# Substitutions in a minibinder against a YlxR domain-containing protein

Target sequence: MSQPIRMCIVCRERSLQDSLQRLQIVNGELMLFSKVGRSFYICKACMTNNEKKVVKILNNKCKTNHKAMMEFGKIFKEIGSNG

Starting binder sequence: GAVRDFARELIRLRRKMLRKGFSKRIKRLIRKIIRIARKLRKRPSKKNARKLKRAGKRIKREIKASGFRASRGDNGYFLYLIFALALYAEQELQ

The predicted pose of the binder on its target:
Amino acid sequence: MSQPIRMCIVCRERSLQDSLQRLQIVNGELMLFSKVGRSFYICKACMTNNEKKVVKILNNKCKTNHKAMMEFGKIFKEIGSNG
Amino acid sequence: GAVRDFARELIRLRRKMLRKGFSKRIKRLIRKIIRIARKLRKRPSKKNARKLKRAGKRIKREIKASGFRASRGDNGYFLYLIFALALYAEQELQ
Repeated sequence: MSQPIRMCIVCRERSLQDSLQRLQIVNGELMLFSKVGRSFYICKACMTNNEKKVVKILNNKCKTNHKAMMEFGKIFKEIGSNG
Repeated sequence: GAVRDFARELIRLRRKMLRKGFSKRIKRLIRKIIRIARKLRKRPSKKNARKLKRAGKRIKREIKASGFRASRGDNGYFLYLIFALALYAEQELQ
């Protein structure tokens, strides 16, 4: 059977896990999920159409580390370029 | 700090944005956004942070209306940086 259903932290809508960008924060750094630790998800629609809200929510998760926010911006750009 | 780093990156991107073949109206908005970013880099202010957010919302609408490939790639990154800079400029004043 199928992949799990997960919720986008930005829009709160549920989707199949493979349709979402999976991320984690390790030591204040935002990164792609590495098999261990807590992860969270953002749907592709929010990545491309909801930039203001993405910024606000990620700032809450990376509160003291704006460098993680900047690194996320680069991933955001790549997802847009390749999608 | 955050304001300096985000403003620097936004300003760095200006040349790529101005070469995209956008309309005169969109190019004028890009230049306005960069002027505000330079002001915020020198001295954060609530007034200029609000102006930046308004300009970001406006340029997003204009890019979408023009039929240009939406808010993808460099356009999406540019918008992300705008809203992040505005957020950090407001936070630095708290």

All structures and effects on binding described here were computed, and none has been tested by experiment.

## Trial 1: R72→H and Y88→T

Together, R72→H and Y88→T were predicted to be harmful. In the starting binder, loop residue R72 rested against target G80, while Y88 on helix 4 hydrogen-bonded to target N59 and touched H66. Both replacements were shorter, but the variant could not be placed reliably, so its contacts offered no explanation.

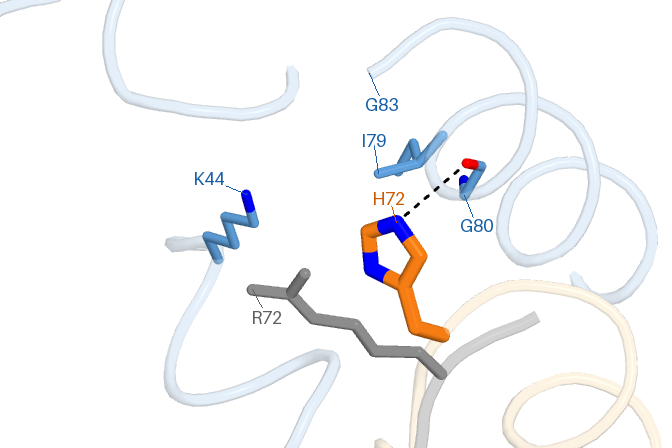
R72→H near target K44, I79, G80 and G83, with the old side chain gray, the new one orange and target residues blue. These views use one predicted model apiece and draw its polar contacts as dashes; only those that persist from model to model count as bonds in the text.

## Trial 2: Y88→I

Y88→I was predicted to be harmless but brought no gain. Isoleucine kept the contact with target H66 but could not hydrogen-bond to N59, and binder D5 also lost its hold on H66. These hydrogen bonds appeared dispensable.

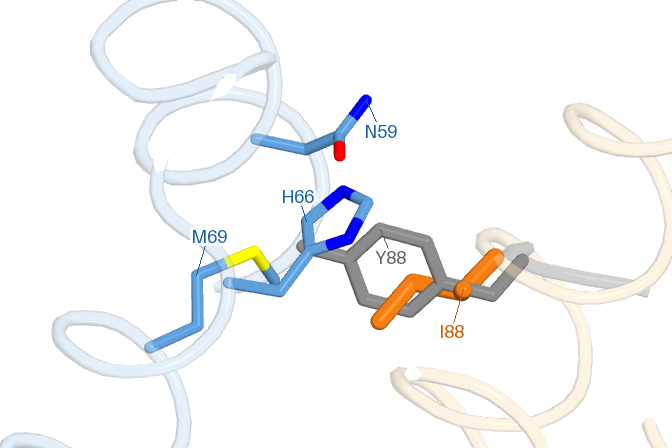
Y88→I beside target N59, H66 and M69.

## Trial 3: Y88→H

With Y88→H, the prediction again hardly moved. Histidine only grazed target N59, H66 and M69, while binder D5 gained contact with target M70. Position 88 seemed not to require tyrosine, and the starting design remained the running best.

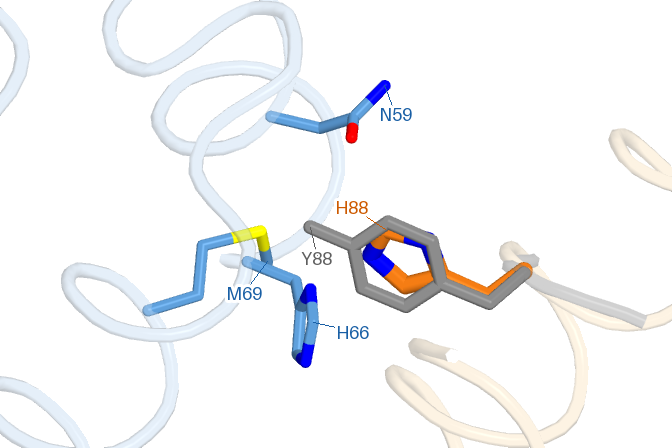
Y88→H with target N59, H66 and M69.

## Trial 4: F6→N and E9→A

The pair F6→N and E9→A came out far behind in the prediction. On binder helix 1, F6 had lain against target H66, M69 and M70, and E9 against M70. The variant had no dependable placement. Methionines favor nonpolar neighbors, so losing the phenyl ring was a plausible cause, though shortening E9 may also have mattered.

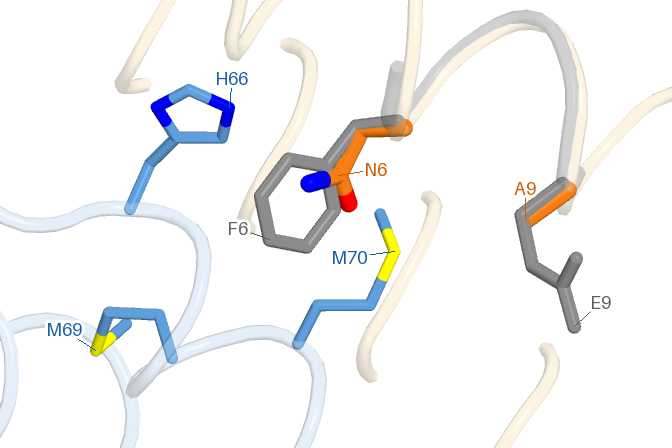
F6→N and E9→A laid onto the earlier design's pose, near target H66, M69 and M70.

## Trial 5: Y77→D

Y77→D made the binder much less likely to bind, by the model. The tyrosine on helix 4 had covered target G73 and K77, and no trustworthy complex emerged without it. Glycine leaves a helix surface open to a broad ring, which a short, charged aspartate probably could not replace.

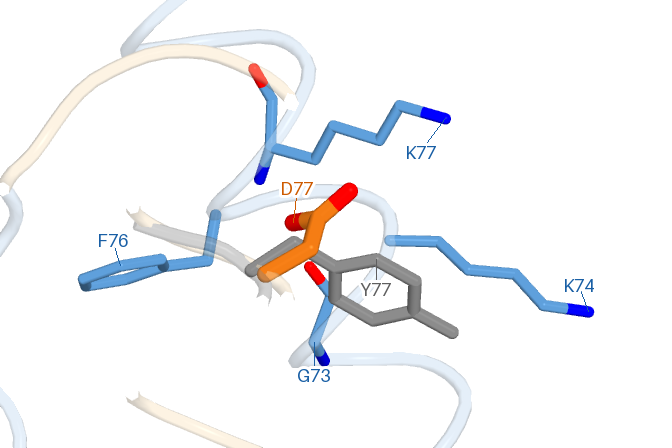
Y77→D laid onto the earlier design's pose, beside target G73, K74, F76 and K77.

## Trial 6: Y80→W and F83→Y

Y80→W with F83→Y was predicted to bind better and became the running best. On helix 4, Y80 had nestled among target V55, M69, F72, G73 and F76 and hydrogen-bonded to the M69 backbone. Tryptophan kept all of this and also reached V54. Y83 lay against target E51 and K52 as phenylalanine had, and binder K60 lost its hydrogen bond to the target N49 backbone.

A larger ring that still donates a hydrogen bond plausibly suited this hydrophobic pocket, although the trial did not separate the two substitutions.

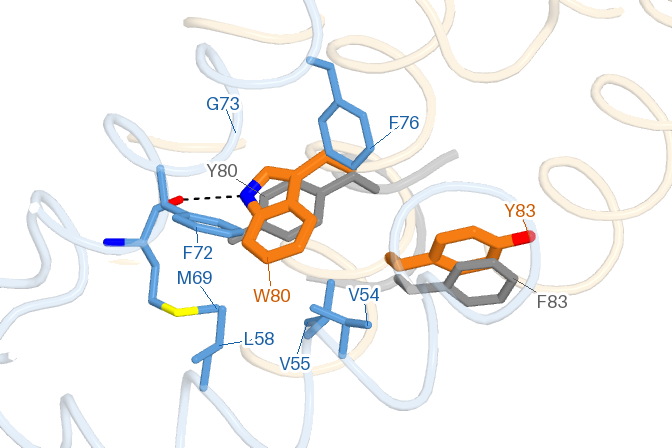
Y80→W and F83→Y with target V54, V55, L58, M69, F72, G73 and F76.

## Trial 7: R72→W and Q91→E

Adding R72→W and Q91→E was predicted to be harmful. In the running best, R72 touched target G80 and S81 and hydrogen-bonded to the S81 backbone. Tryptophan gave up that bond and lay against target T48, I79 and G80. On helix 4, E91 hydrogen-bonded to target N59, which glutamine had only brushed. The new contacts evidently did not compensate, and either substitution could have been responsible.

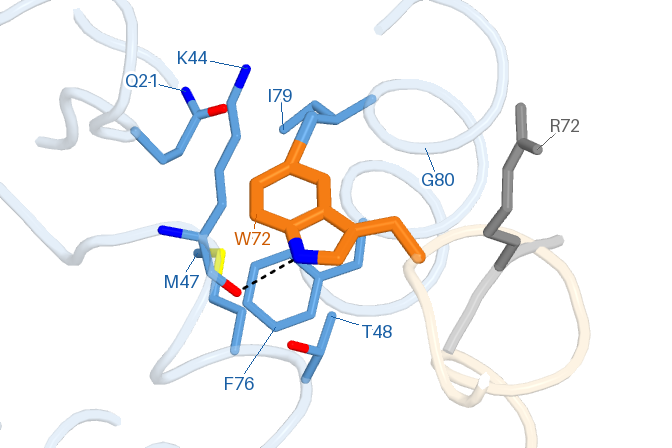
R72→W among target Q21, K44, M47, T48, F76, I79 and G80.

## Trial 8: D5→N and S71→P

D5→N and S71→P together came out behind in the prediction. Asparagine lost the hydrogen bond from position 5 to target H66 and only skimmed M70. In the loop, S71 had hydrogen-bonded to target E51 and the T48 backbone, whereas proline made no lasting contact. Binder K60 also lost its bond to the T48 backbone, although W80 gained target L58. Proline may have distorted the loop, but its effect was not isolated.

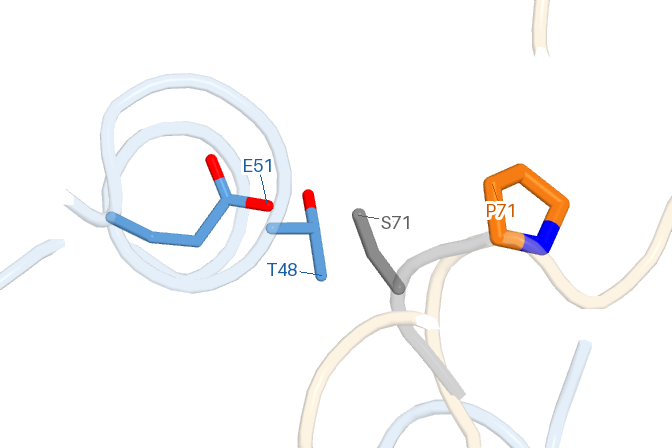
S71→P near target T48 and E51.

## Trial 9: A2→E and L81→F

The variant with A2→E and L81→F was predicted to bind far worse. A2 on helix 1 had sat against target H66, and L81 on helix 4 had just reached target M70. Both side chains grew, so crowding was possible, but the modeled complex was too uncertain to show it.

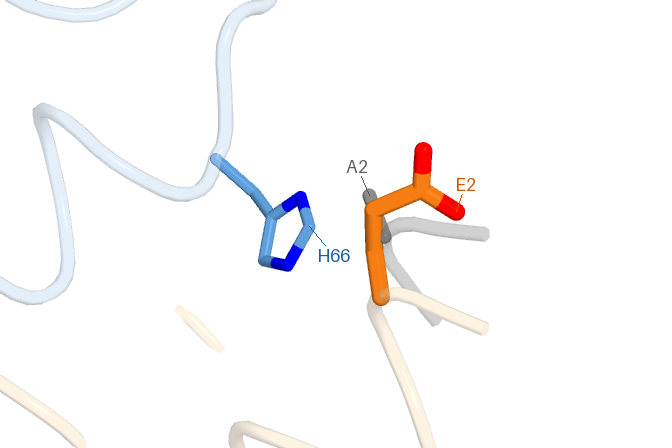
A2→E beside target H66.

## Trial 10: Y77→A and Y83→W

Y77→A with Y83→W fell far behind in the prediction. In the running best, Y77 covered target G73 and K74, while alanine touched only K77. W83 kept target E51 and K52 and added V55. Other contacts shifted, including the loss of binder S71's hydrogen bonds and a new bond from binder K64 to target N49. Given trial 5, removing Y77 was the likelier cause.

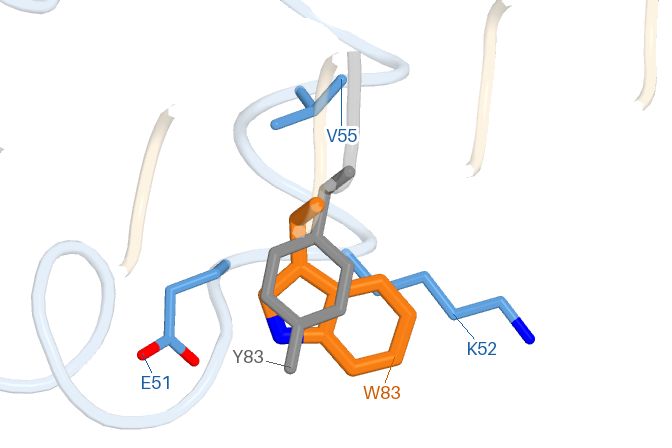
Y83→W with target E51, K52 and V55.

## Trial 11: F6→N and Y83→L

By the model, F6→N with Y83→L left the binder much less likely to bind. N6 made only glancing contact with target H66, M69 and M70, and L83 exchanged target K52 for V55. Binder S71 and Y88 lost their hydrogen bonds. The result echoed trial 4 and suggested that the F6 ring mattered, although F6→N was never tested alone.

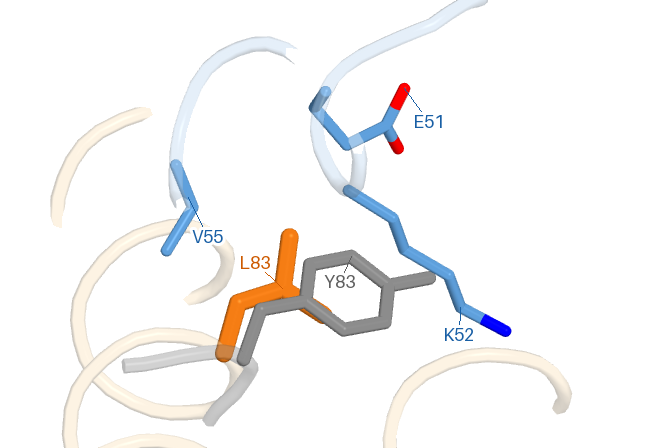
Y83→L beside target E51, K52 and V55.

## Trial 12: L81→W

L81→W was predicted to be harmful. Tryptophan pressed against target M70, which leucine had scarcely reached, and binder K60 regained its bond to the target N49 backbone. However, binder Y77 lost target K74, and W80 lost both target V54 and its bond to the M69 backbone. The added bulk probably nudged helix 4 from its preferred seat.

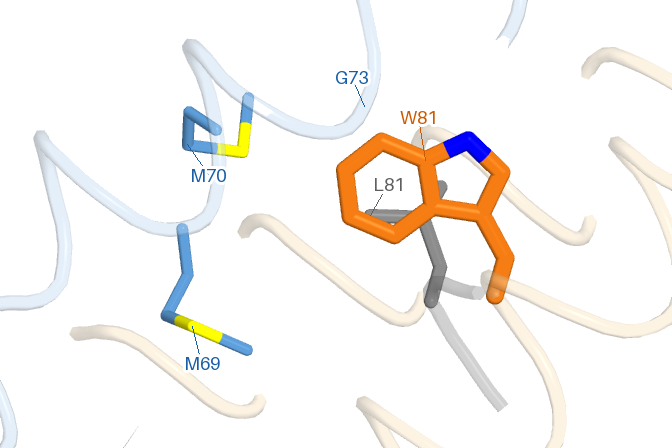
L81→W near target M69, M70 and G73.

## Trial 13: Y77→F

Y77→F was predicted to bind far worse. The substitution removed only the hydroxyl from the ring covering target G73 and K74, yet the model could no longer settle on a complex. Y77 had shown no hydrogen bond to the target, so the contacts did not explain this. An aromatic ring alone was apparently insufficient.

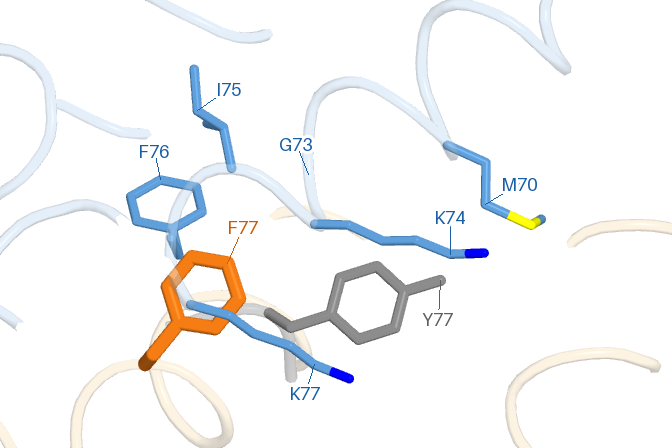
Y77→F laid onto the earlier design's pose, with target M70, G73, K74, I75, F76 and K77.

## Trial 14: W80→L

W80→L came out behind in the prediction. Leucine still touched target V55, F72, G73 and F76, but lost V54, M69 and the hydrogen bond to the M69 backbone. This pocket seemed to favor a large ring with a donor over a smaller, purely hydrophobic group.

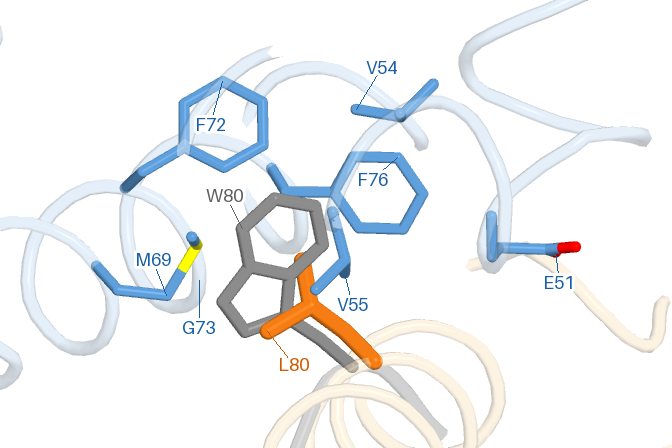
W80→L among target E51, V54, V55, M69, F72, G73 and F76.

## Trial 15: D74→G and L81→F

Combining D74→G with L81→F made binding less likely, by the model. On helix 4, glycine gave up aspartate's light contact with target K77, while F81 settled against target M70. Binder S71 lost its hydrogen bonds, and Y77 lost target K74, as in trial 12. Bulk at position 81 may again have interfered, or glycine may have loosened the helix.

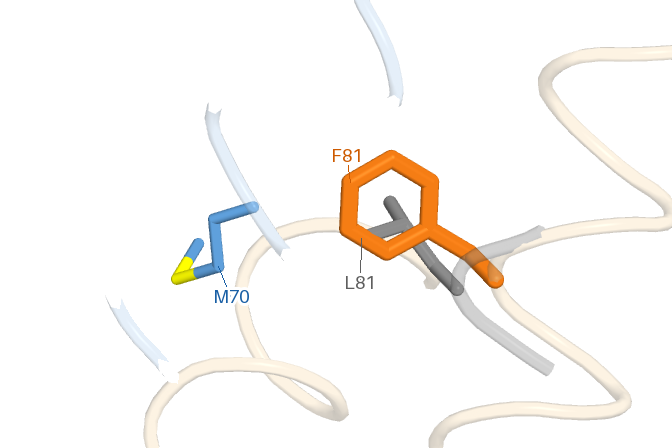
L81→F beside target M70.

## Trial 16: K60→H and W80→V

K60→H with W80→V was predicted to be very harmful, and no reliable complex was found. K60 on helix 3 had formed a salt bridge with target E51 and a hydrogen bond to the T48 backbone. Histidine is shorter and mostly uncharged, and valine is much smaller than the tryptophan that had filled the pocket. Either loss could have contributed.

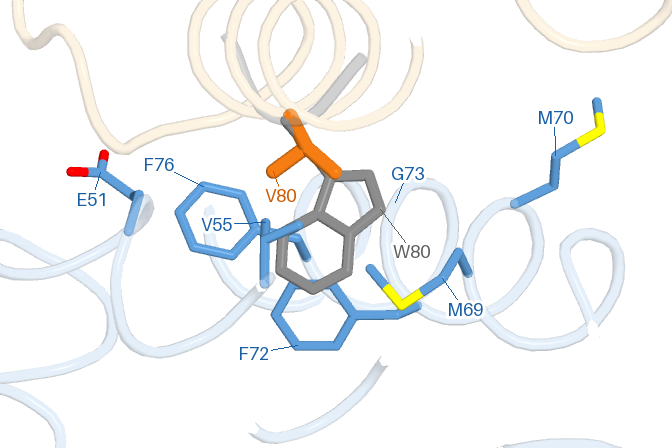
W80→V laid out with target E51, V55, M69, M70, F72, G73 and F76.

## Trial 17: S71→R

S71→R was predicted to be harmless, leaving the running best in place. Arginine made no persistent target contact, giving up serine's bonds to target T48 and E51. Meanwhile binder K60 lay against target E51, and W80 reached target L58. The serine's hydrogen bonds therefore seemed expendable.

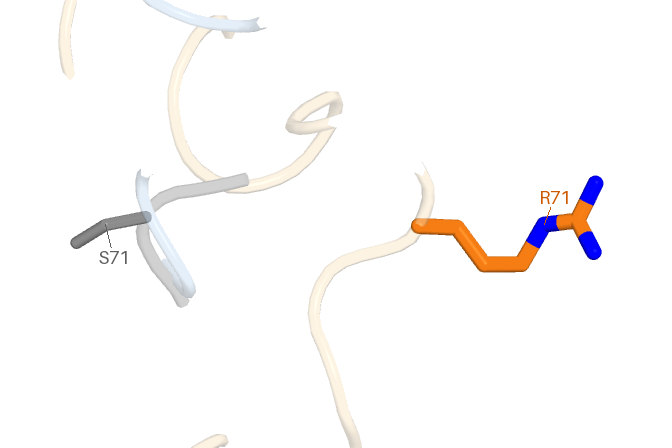
S71→R with the old binder laid onto the new pose and no target residue close enough to draw.

## Trial 18: A2→G and E9→S

A2→G and E9→S together were predicted to bind much worse. A2 had touched target H66 and E9 had touched target M70, but the variant's placement was too doubtful to interpret. Both replacements are smaller and less favorable in helices, so they may have weakened helix 1 as well as its contacts.

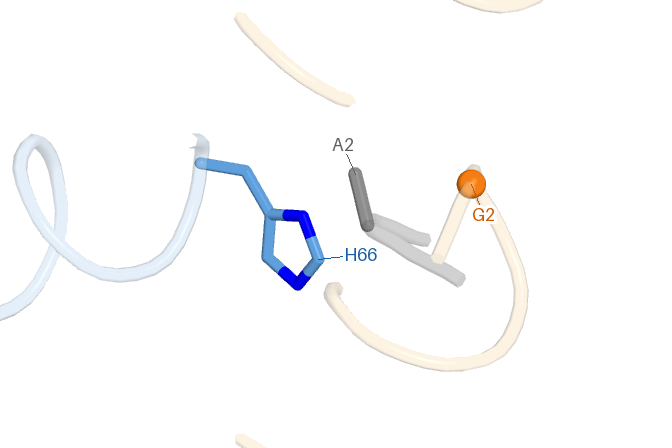
A2→G laid onto the earlier design's pose, near target H66.

## Trial 19: G76→W

G76→W came out far ahead in the prediction and became the running best. Glycine on binder helix 4 had hardly reached target F76. Tryptophan spread across target T48, G73, F76 and K77 and hydrogen-bonded to the M47 backbone. Binder W80 gained target L58, a like-charge approach between binder K57 and target K52 disappeared, and binder S71 lost its hydrogen bonds. The indole probably filled vacant space, burying nonpolar surface while satisfying a backbone carbonyl.

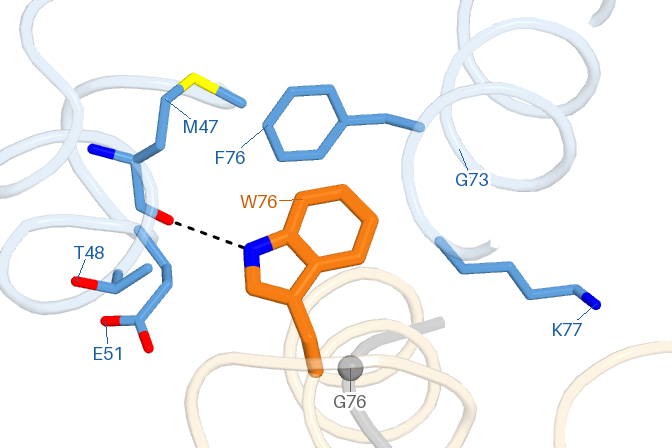
G76→W with target M47, T48, E51, G73, F76 and K77.

## The final design

The best design overall carried Y80→W and F83→Y from trial 6 and G76→W from trial 19. It was predicted to bind far better than the start, with a confidently modeled interface.

Final binder sequence: GAVRDFARELIRLRRKMLRKGFSKRIKRLIRKIIRIARKLRKRPSKKNARKLKRAGKRIKREIKASGFRASRGDNWYFLWLIYALALYAEQELQ

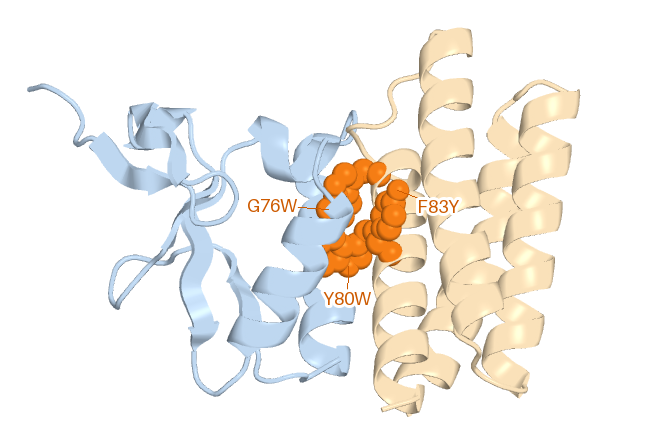
The final complex, with the target pale blue, the binder pale orange and the side chains that differ from the start as orange spheres.

## What this target wants from a binder

The predictions favored large aromatic side chains on binder helix 4. Tryptophans at 76 and 80 each combined broad contact with a hydrogen bond to the target backbone, at M47 and M69 respectively. Position 77 favored tyrosine specifically, over target G73, K74 and K77. Y83 lay against target E51 and K52, though its own contribution remained unresolved.

On helix 1, the predictions supported keeping the F6 ring against target H66, M69 and M70, flanked by A2 and E9. That evidence came from paired substitutions, as did the case for positively charged K60 beside target E51 and for R72 in the loop. Binder positions 71 and 88 were more forgiving, accepting some substitutions that removed their hydrogen bonds.

The changes to avoid, by the model, were replacing Y77, shrinking W80, trimming the contact face of helix 1 and putting a bulky ring at 81. Added bulk was favored where it appeared to fill empty space without dislodging the neighboring aromatic residues.